A tyrosine, set between a phenylalanine and an aspartate, stands out from the loops that form this site. The target is a BspA family leucine-rich repeat surface protein from an unclassified Campylobacter, possibly just one domain of it, and the binder is a nanobody. All structures and binding effects here are computed estimates that only experiments could confirm.

Target sequence: MNTWDTGNVHDMSAMFYDCYSLNKKILFDTKNVKTMRNMFVDCRSFNQKLSFNTKNVEDFSGMFSGCKSLNQTFDFDMSSAKK

Starting nanobody: QVQLVESGGGLVQAGGSLRLSCGASGTGFTVHVMGWYRQASGKQRELVASISKGGLTVYADSVKGRFTISRDNAKNTVYLQMNSLKPEDTAVYYCKAIVLRDDRFSSYWGQGTQVTVSS

Numbering runs sequentially along each chain, without an antibody scheme. The tyrosine is the target's Tyr17, and the nanobody's CDR3 gathers around it and nearby Asp18 and Arg37. CDR2 covers a greasy patch that includes the target's Met12, Met15, Phe16 and Phe28, while His32 in CDR1 hydrogen bonds to target Ser13. Every change is made in the nanobody, and each variant is compared with the template, the best design up to that point.

The first variant is Leu56Gly/Ile98Leu. Leu56 rests against target Thr6, Met12, Met15 and Phe28, and Ile98 against Tyr17. Predicted binding is sharply reduced, and no reliable complex emerges. Glycine removes the side chain from a hydrophobic patch and loosens the backbone, which seems the likelier cause, although the reshaped residue 98 may contribute.

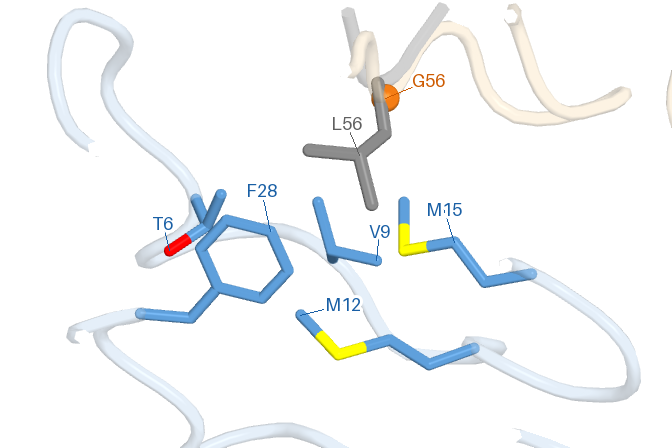
Leu56Gly is shown with target Thr6, Val9, Met12, Met15 and Phe28, with the old side chain gray, the new one orange and the target's residues blue. Throughout, dashed lines are the polar contacts of just the one model drawn; the text counts only contacts that most of the models share.

Thr57Val/Tyr59Ile alters two CDR2 residues that only graze the target, at Asn2 and Met1 respectively. This pair outperforms the template in silico. Both new side chains pack on target Trp4, and framework Tyr37 picks up target Cys19. Aliphatic groups are natural partners for an indole ring, which probably explains the gain, though I can't divide the credit. Both changes enter the template.

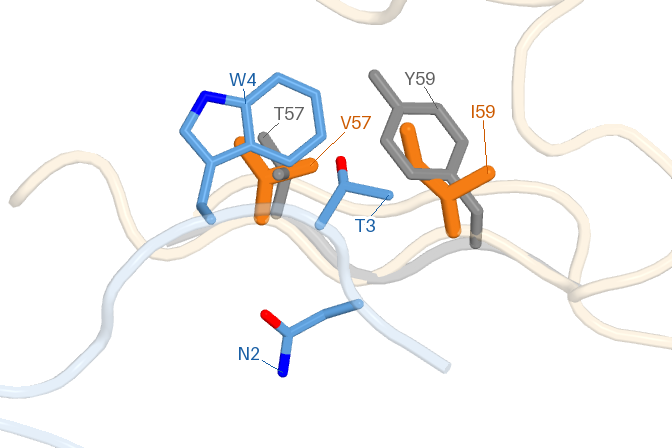
Thr57Val/Tyr59Ile appears beside target Asn2, Thr3 and Trp4.

In Ser52Thr/Ser106Phe, the serines being replaced brush target Met15 and Tyr17, respectively. The combination is expected to hurt. Neither new residue finds a lasting contact, while the nanobody's Val33 loses target Met15 and its Val58 loses Phe16. The added bulk may disturb neighboring packing while offering nothing in return.

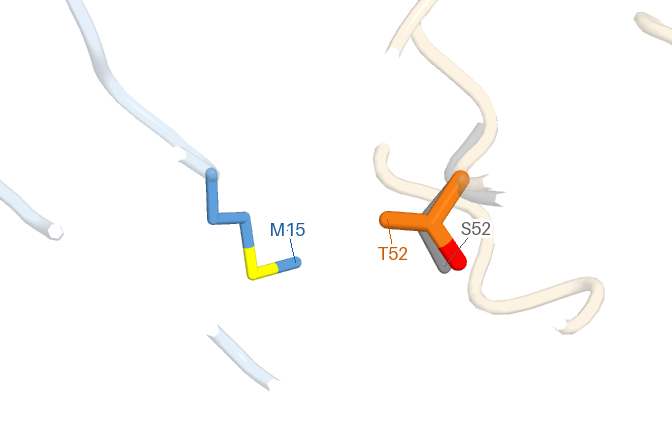
Ser52Thr is drawn with target Met15.

Next comes Ile59Val/Lys96Arg. Ile59 lies on target Trp4, and Lys96 in CDR3 hydrogen bonds to the backbone of Tyr17 and Asp18. The variant underperforms badly in silico, with no trustworthy placement on the target. Arginine keeps the charge, but its broad, flat guanidinium may not fit where lysine's compact amine meets the backbone. Valine's shorter reach could also matter.

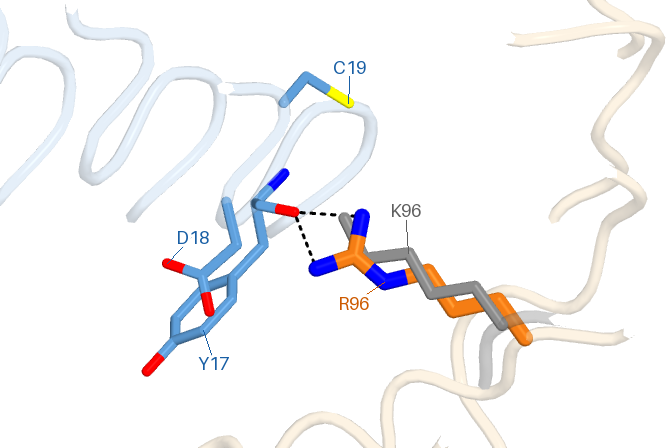
Lys96Arg is shown near target Tyr17, Asp18 and Cys19.

Val57Phe/Ile98Val enlarges a residue packed on target Trp4 and trims one packed on Tyr17. Predicted binding is improved. Val98 still reaches Tyr17, but Phe57 only skims Thr3 and Met15. Elsewhere, the nanobody's Lys53 gains a salt bridge to target Asp11, while its Val33 and Tyr37 lose their packing. The local contacts don't explain the gain, so a small shift in seating may be responsible. The template takes on both changes.

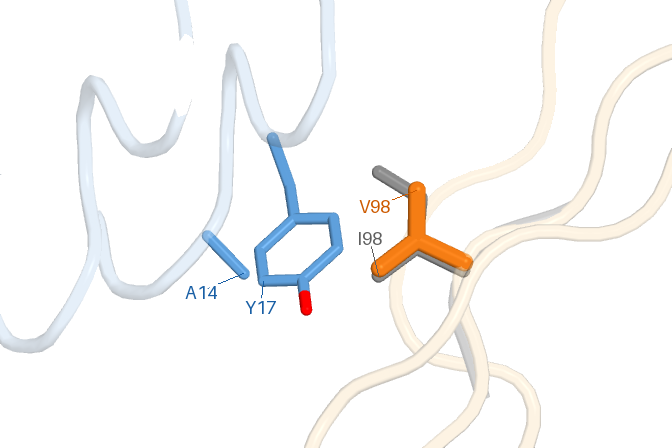
Ile98Val is drawn alongside target Ala14 and Tyr17.

Leu56Glu/Phe57Asn puts polar groups at adjacent CDR2 positions. Leu56 now touches target Val9 as well as Thr6, Met12, Met15 and Phe28, and Phe57 has its light contacts with Thr3 and Met15. This is expected to hurt greatly, and the model settles on no convincing pose. Burying a carboxylate among nonpolar side chains is costly, so I suspect the glutamate most, though it is not tested alone.

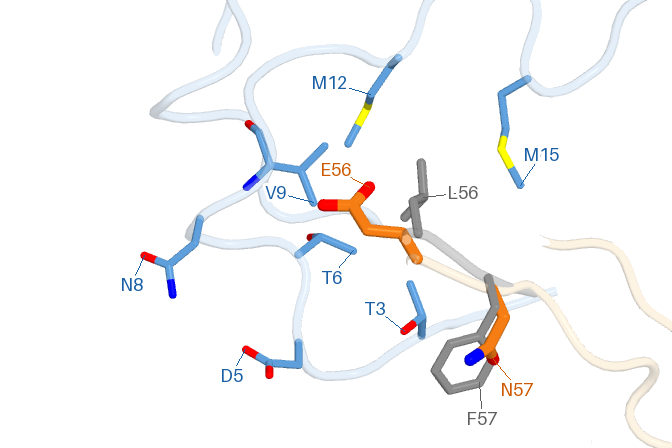
Leu56Glu/Phe57Asn is laid onto the earlier design's pose, with target Thr3, Asp5, Thr6, Asn8, Val9, Met12 and Met15.

Phe105Leu is a single change in CDR3. The phenylalanine packs against target Ser13, Ala14, Tyr17, Arg37 and Asn38, and its backbone hydrogen bonds to Tyr17. Predicted binding is greatly reduced. Leucine keeps that bond and most partners but no longer reaches Ser13 or Arg37. Although Val33 regains target Met15, the nanobody also loses His32's bond to the Ser13 backbone, Asp103's backbone bond to Arg37 and the Lys53 salt bridge. The flat ring apparently spans this hollow and steadies its surroundings in a way leucine cannot.

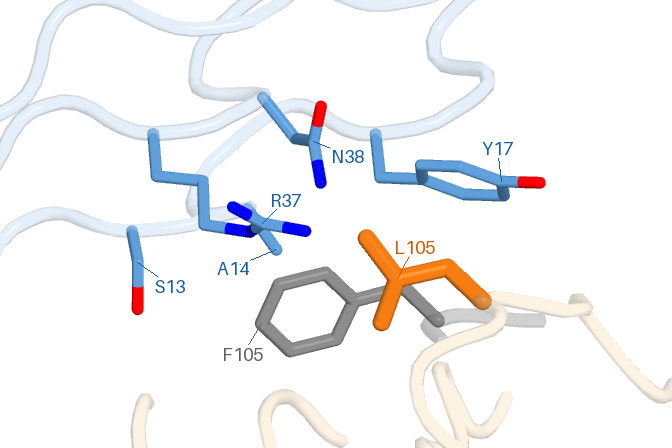
Phe105Leu is shown among target Ser13, Ala14, Tyr17, Arg37 and Asn38.

With Lys96Thr/Ser107Glu, the residues at stake are the lysine bonded to the backbone of target Tyr17 and Asp18 and a serine bonded to Asp18. In silico the result underperforms by a wide margin, and its pose is uncertain. Threonine is probably too short to stand in for lysine, and glutamate would bring a negative charge up to the target's aspartate just as the positive one disappears.

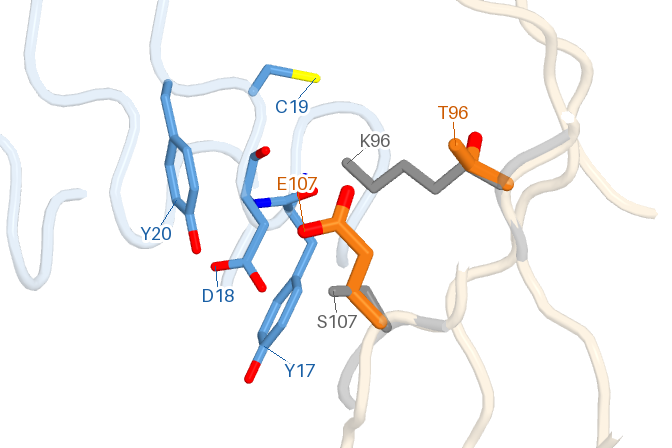
Lys96Thr/Ser107Glu is laid onto the earlier design's pose, beside target Tyr17, Asp18, Cys19 and Tyr20.

Lys96Phe/Phe105Tyr replaces the same lysine and adds a hydroxyl to the ring lying between target Ser13 and Arg37. The pair is expected to hurt substantially. Phe96 makes no persistent contact. Tyr105 hydrogen bonds to Ser13 and keeps Ala14, Tyr17 and Asn38, but gives up packing on Arg37. The nanobody's Tyr37 regains target Cys19, and its Lys53 salt bridge goes. Losing the lysine's bonds is a plausible cause, so tyrosine itself is hard to judge.

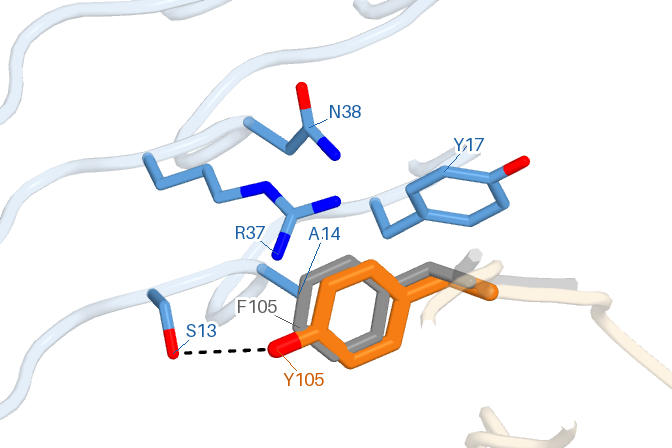
Phe105Tyr is drawn with target Ser13, Ala14, Tyr17, Arg37 and Asn38.

Val98Ala/Phe105Met changes two CDR3 side chains that both press on target Tyr17. Predicted binding is reduced severely, leaving no dependable model of the complex. Alanine offers little surface and methionine is flexible where phenylalanine is rigid, so the tyrosine probably loses support from both.

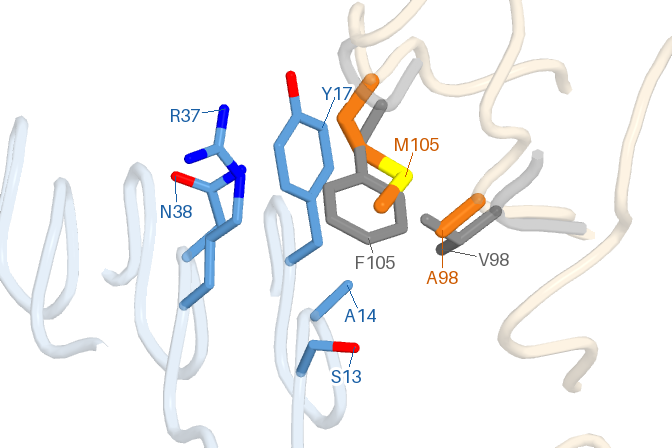
Val98Ala/Phe105Met appears with target Ser13, Ala14, Tyr17, Arg37 and Asn38.

Leu56Trp changes only the residue seated on target Thr6, Val9, Met12, Met15 and Phe28. It is expected to help. Tryptophan keeps all those partners and adds a hydrogen bond to the backbone of Asp11. The nanobody's Val33, Tyr37 and Leu47 also gain packing on target Met15, Cys19 and Phe16, respectively. An indole offers a broad nonpolar face plus an NH donor, which appears to suit a greasy patch with backbone exposed at its edge. Trp56 joins the template.

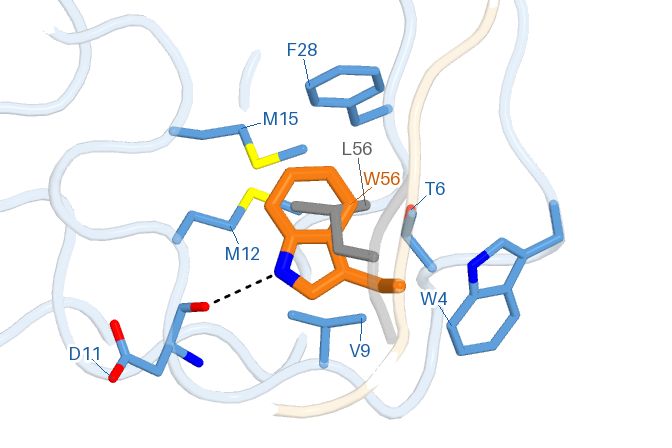
Leu56Trp is shown with target Trp4, Thr6, Val9, Asp11, Met12, Met15 and Phe28.

Trp56Tyr/Arg104Glu exchanges that indole for a phenol and reverses the charge of a CDR3 residue in passing contact with target Arg37. The variant falls far short of the template in silico. Tyr56 retains the packing partners but lacks the bond to Asp11, and Glu104 stays marginal, forming no salt bridge with Arg37. The smaller ring and missing bond may account for the drop, though the charge reversal can't be excluded.

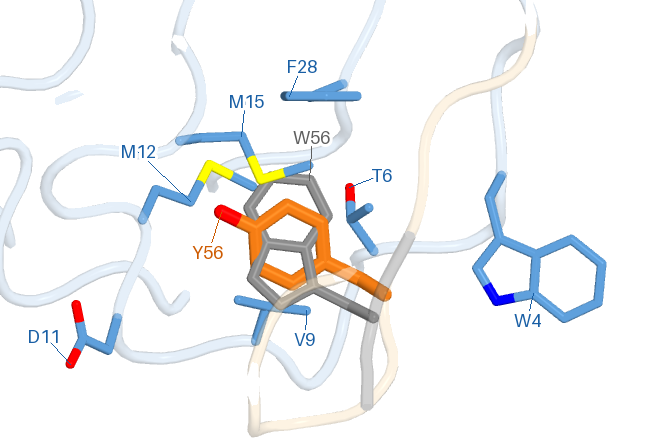
Trp56Tyr is drawn with target Trp4, Thr6, Val9, Asp11, Met12, Met15 and Phe28.

Trp56Leu/Phe57Pro restores the leucine and alters its neighbor. In the current template, alongside Trp56 on its patch, Phe57 packs on target Trp4 and makes a backbone hydrogen bond to Thr3. Predicted binding is much reduced. Leu56 shifts toward Trp4, leaving Asp11, Met12 and Met15. Pro57 keeps Trp4 but loses the Thr3 bond, as might be expected without a backbone NH. The nanobody's Leu47 and Ile59 also let go of target Phe16 and Asn2, suggesting that the whole segment sits less well.

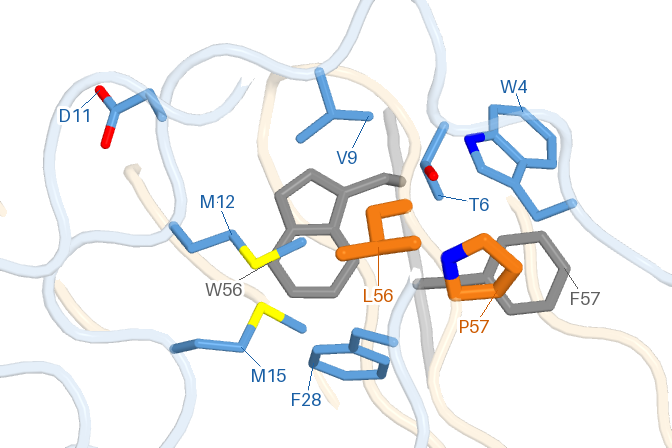
Trp56Leu/Phe57Pro appears with target Trp4, Thr6, Val9, Asp11, Met12, Met15 and Phe28.

Arg104Lys swaps one basic residue for another at the position that grazes target Arg37. Predicted binding is essentially unchanged. Lysine is just as peripheral, so the shape of this side chain probably matters little, and the template keeps arginine.

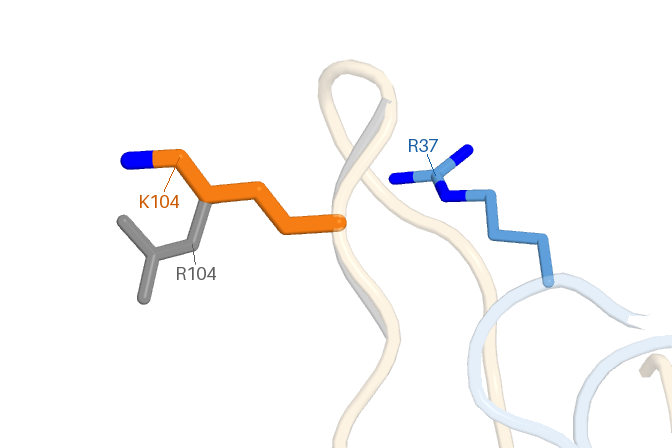
Arg104Lys is shown next to target Arg37.

In Ser52Phe/Asp103Ala, the serine just brushes target Met15, while the aspartate holds Arg37 through a salt bridge and a backbone hydrogen bond. This variant underperforms in silico. Phe52 packs on Asp11 and Met15, and the nanobody's Trp109 picks up target Tyr20, but Ala103 keeps only the backbone bond. Ile59 also loses target Asn2, and Phe105 loses Ser13. The new packing seems not to repay the lost ion pair and these smaller disturbances.

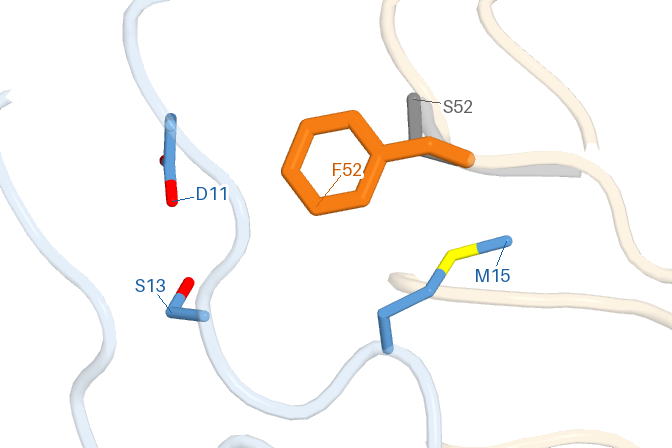
Ser52Phe is drawn with target Asp11, Ser13 and Met15.

Trp56Leu/Val98Ile returns two positions to their starting residues, one on the patch around target Met12 and the other on Tyr17. The double reversion is expected to hurt considerably. Both side chains keep their packing partners, but the bond to Asp11 disappears and Ile59 slips off target Asn2. This agrees with the modelled benefit of tryptophan alone, while leaving open how much valine adds.

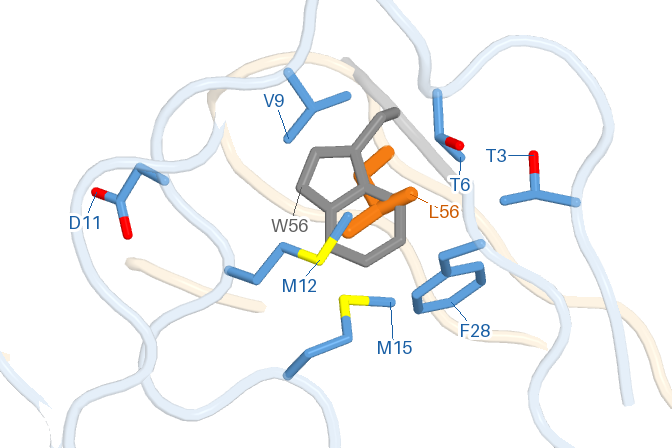
Trp56Leu is shown with target Thr3, Thr6, Val9, Asp11, Met12, Met15 and Phe28.

Trp56Leu/Phe57Ala shrinks both CDR2 aromatics, the one on the hydrophobic patch and the one against target Thr3 and Trp4. Again, predicted binding is steeply reduced. Leu56 holds only Val9, Met12 and Met15, and Ala57 scarcely reaches Trp4. The nanobody's Val33, Leu47 and Ile59 lose packing too. Together the two rings probably help seat the surrounding surface.

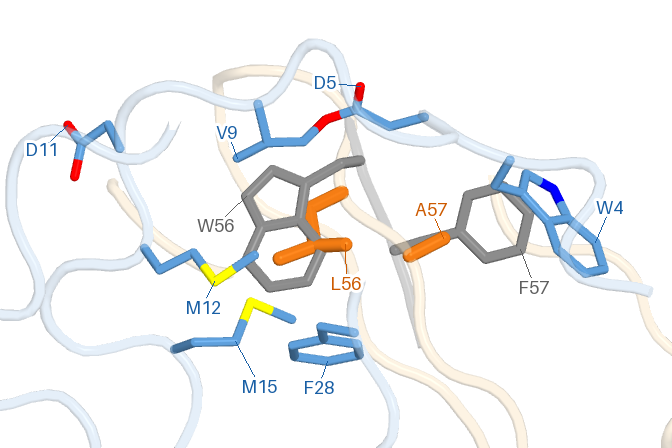
Trp56Leu/Phe57Ala is drawn with target Trp4, Asp5, Val9, Asp11, Met12, Met15 and Phe28.

Ser50Lys/Asp103Glu lengthens a CDR2 residue at the fringe of target Met15 and the acid paired with Arg37. It underperforms heavily in silico, and no credible pose is found. Since even alanine at 103 allowed a defined complex, I suspect the long, charged lysine beside the methionine, though glutamate could also misplace the salt bridge.

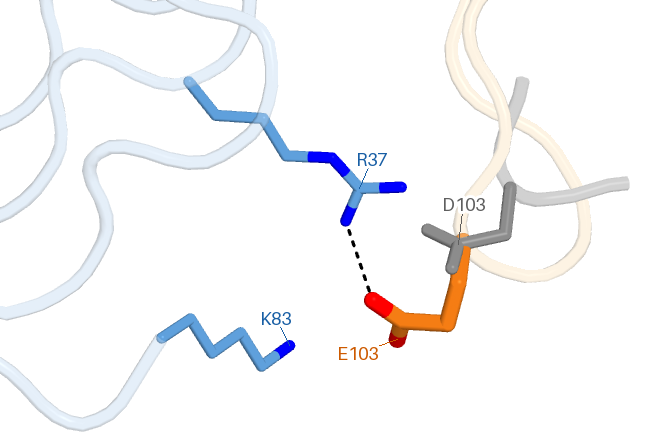
Asp103Glu appears with target Arg37 and Lys83.

The best design overall is therefore the template completed by Leu56Trp. It differs from the start by Leu56Trp/Thr57Phe/Tyr59Ile/Ile98Val, has a confidently modelled interface, and is predicted to bind far better.

Final nanobody: QVQLVESGGGLVQAGGSLRLSCGASGTGFTVHVMGWYRQASGKQRELVASISKGGWFVIADSVKGRFTISRDNAKNTVYLQMNSLKPEDTAVYYCKAVVLRDDRFSSYWGQGTQVTVSS

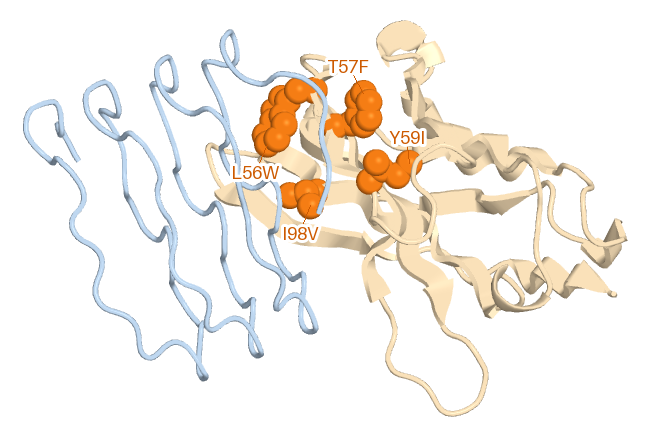
The whole final complex is shown with the target pale blue, the nanobody pale orange and the side chains that differ from the start as orange spheres.

For this target, the predictions favor a binder that grips two neighboring areas. On the patch around target Met12, Met15 and Phe28, they favor tryptophan at nanobody position 56, combining broad packing with a bond to the Asp11 backbone. Hydrophobic Phe57, Val58 and Ile59 extend that surface over the target's N-terminal residues, with backbone hydrogen bonds to Thr3 and Asn2. Around target Tyr17, they favor phenylalanine at 105 and a compact branched residue such as valine at 98. Polar partners complete the fit: Lys96 and Ser107 at target Tyr17 and Asp18, Asp103 at Arg37, His32 at Ser13 and Lys53 at Asp11.

The predictions argue against small or charged residues at 56, loss of the ring at 105, replacement of Lys96, an acid facing target Asp18, and extra bulk at 50 or 52, while position 104 accepts either arginine or lysine. The evidence is firmest for Trp56 and Phe105, where single changes isolate the computed effect; the other preferences rest on paired changes or on modelled contacts alone.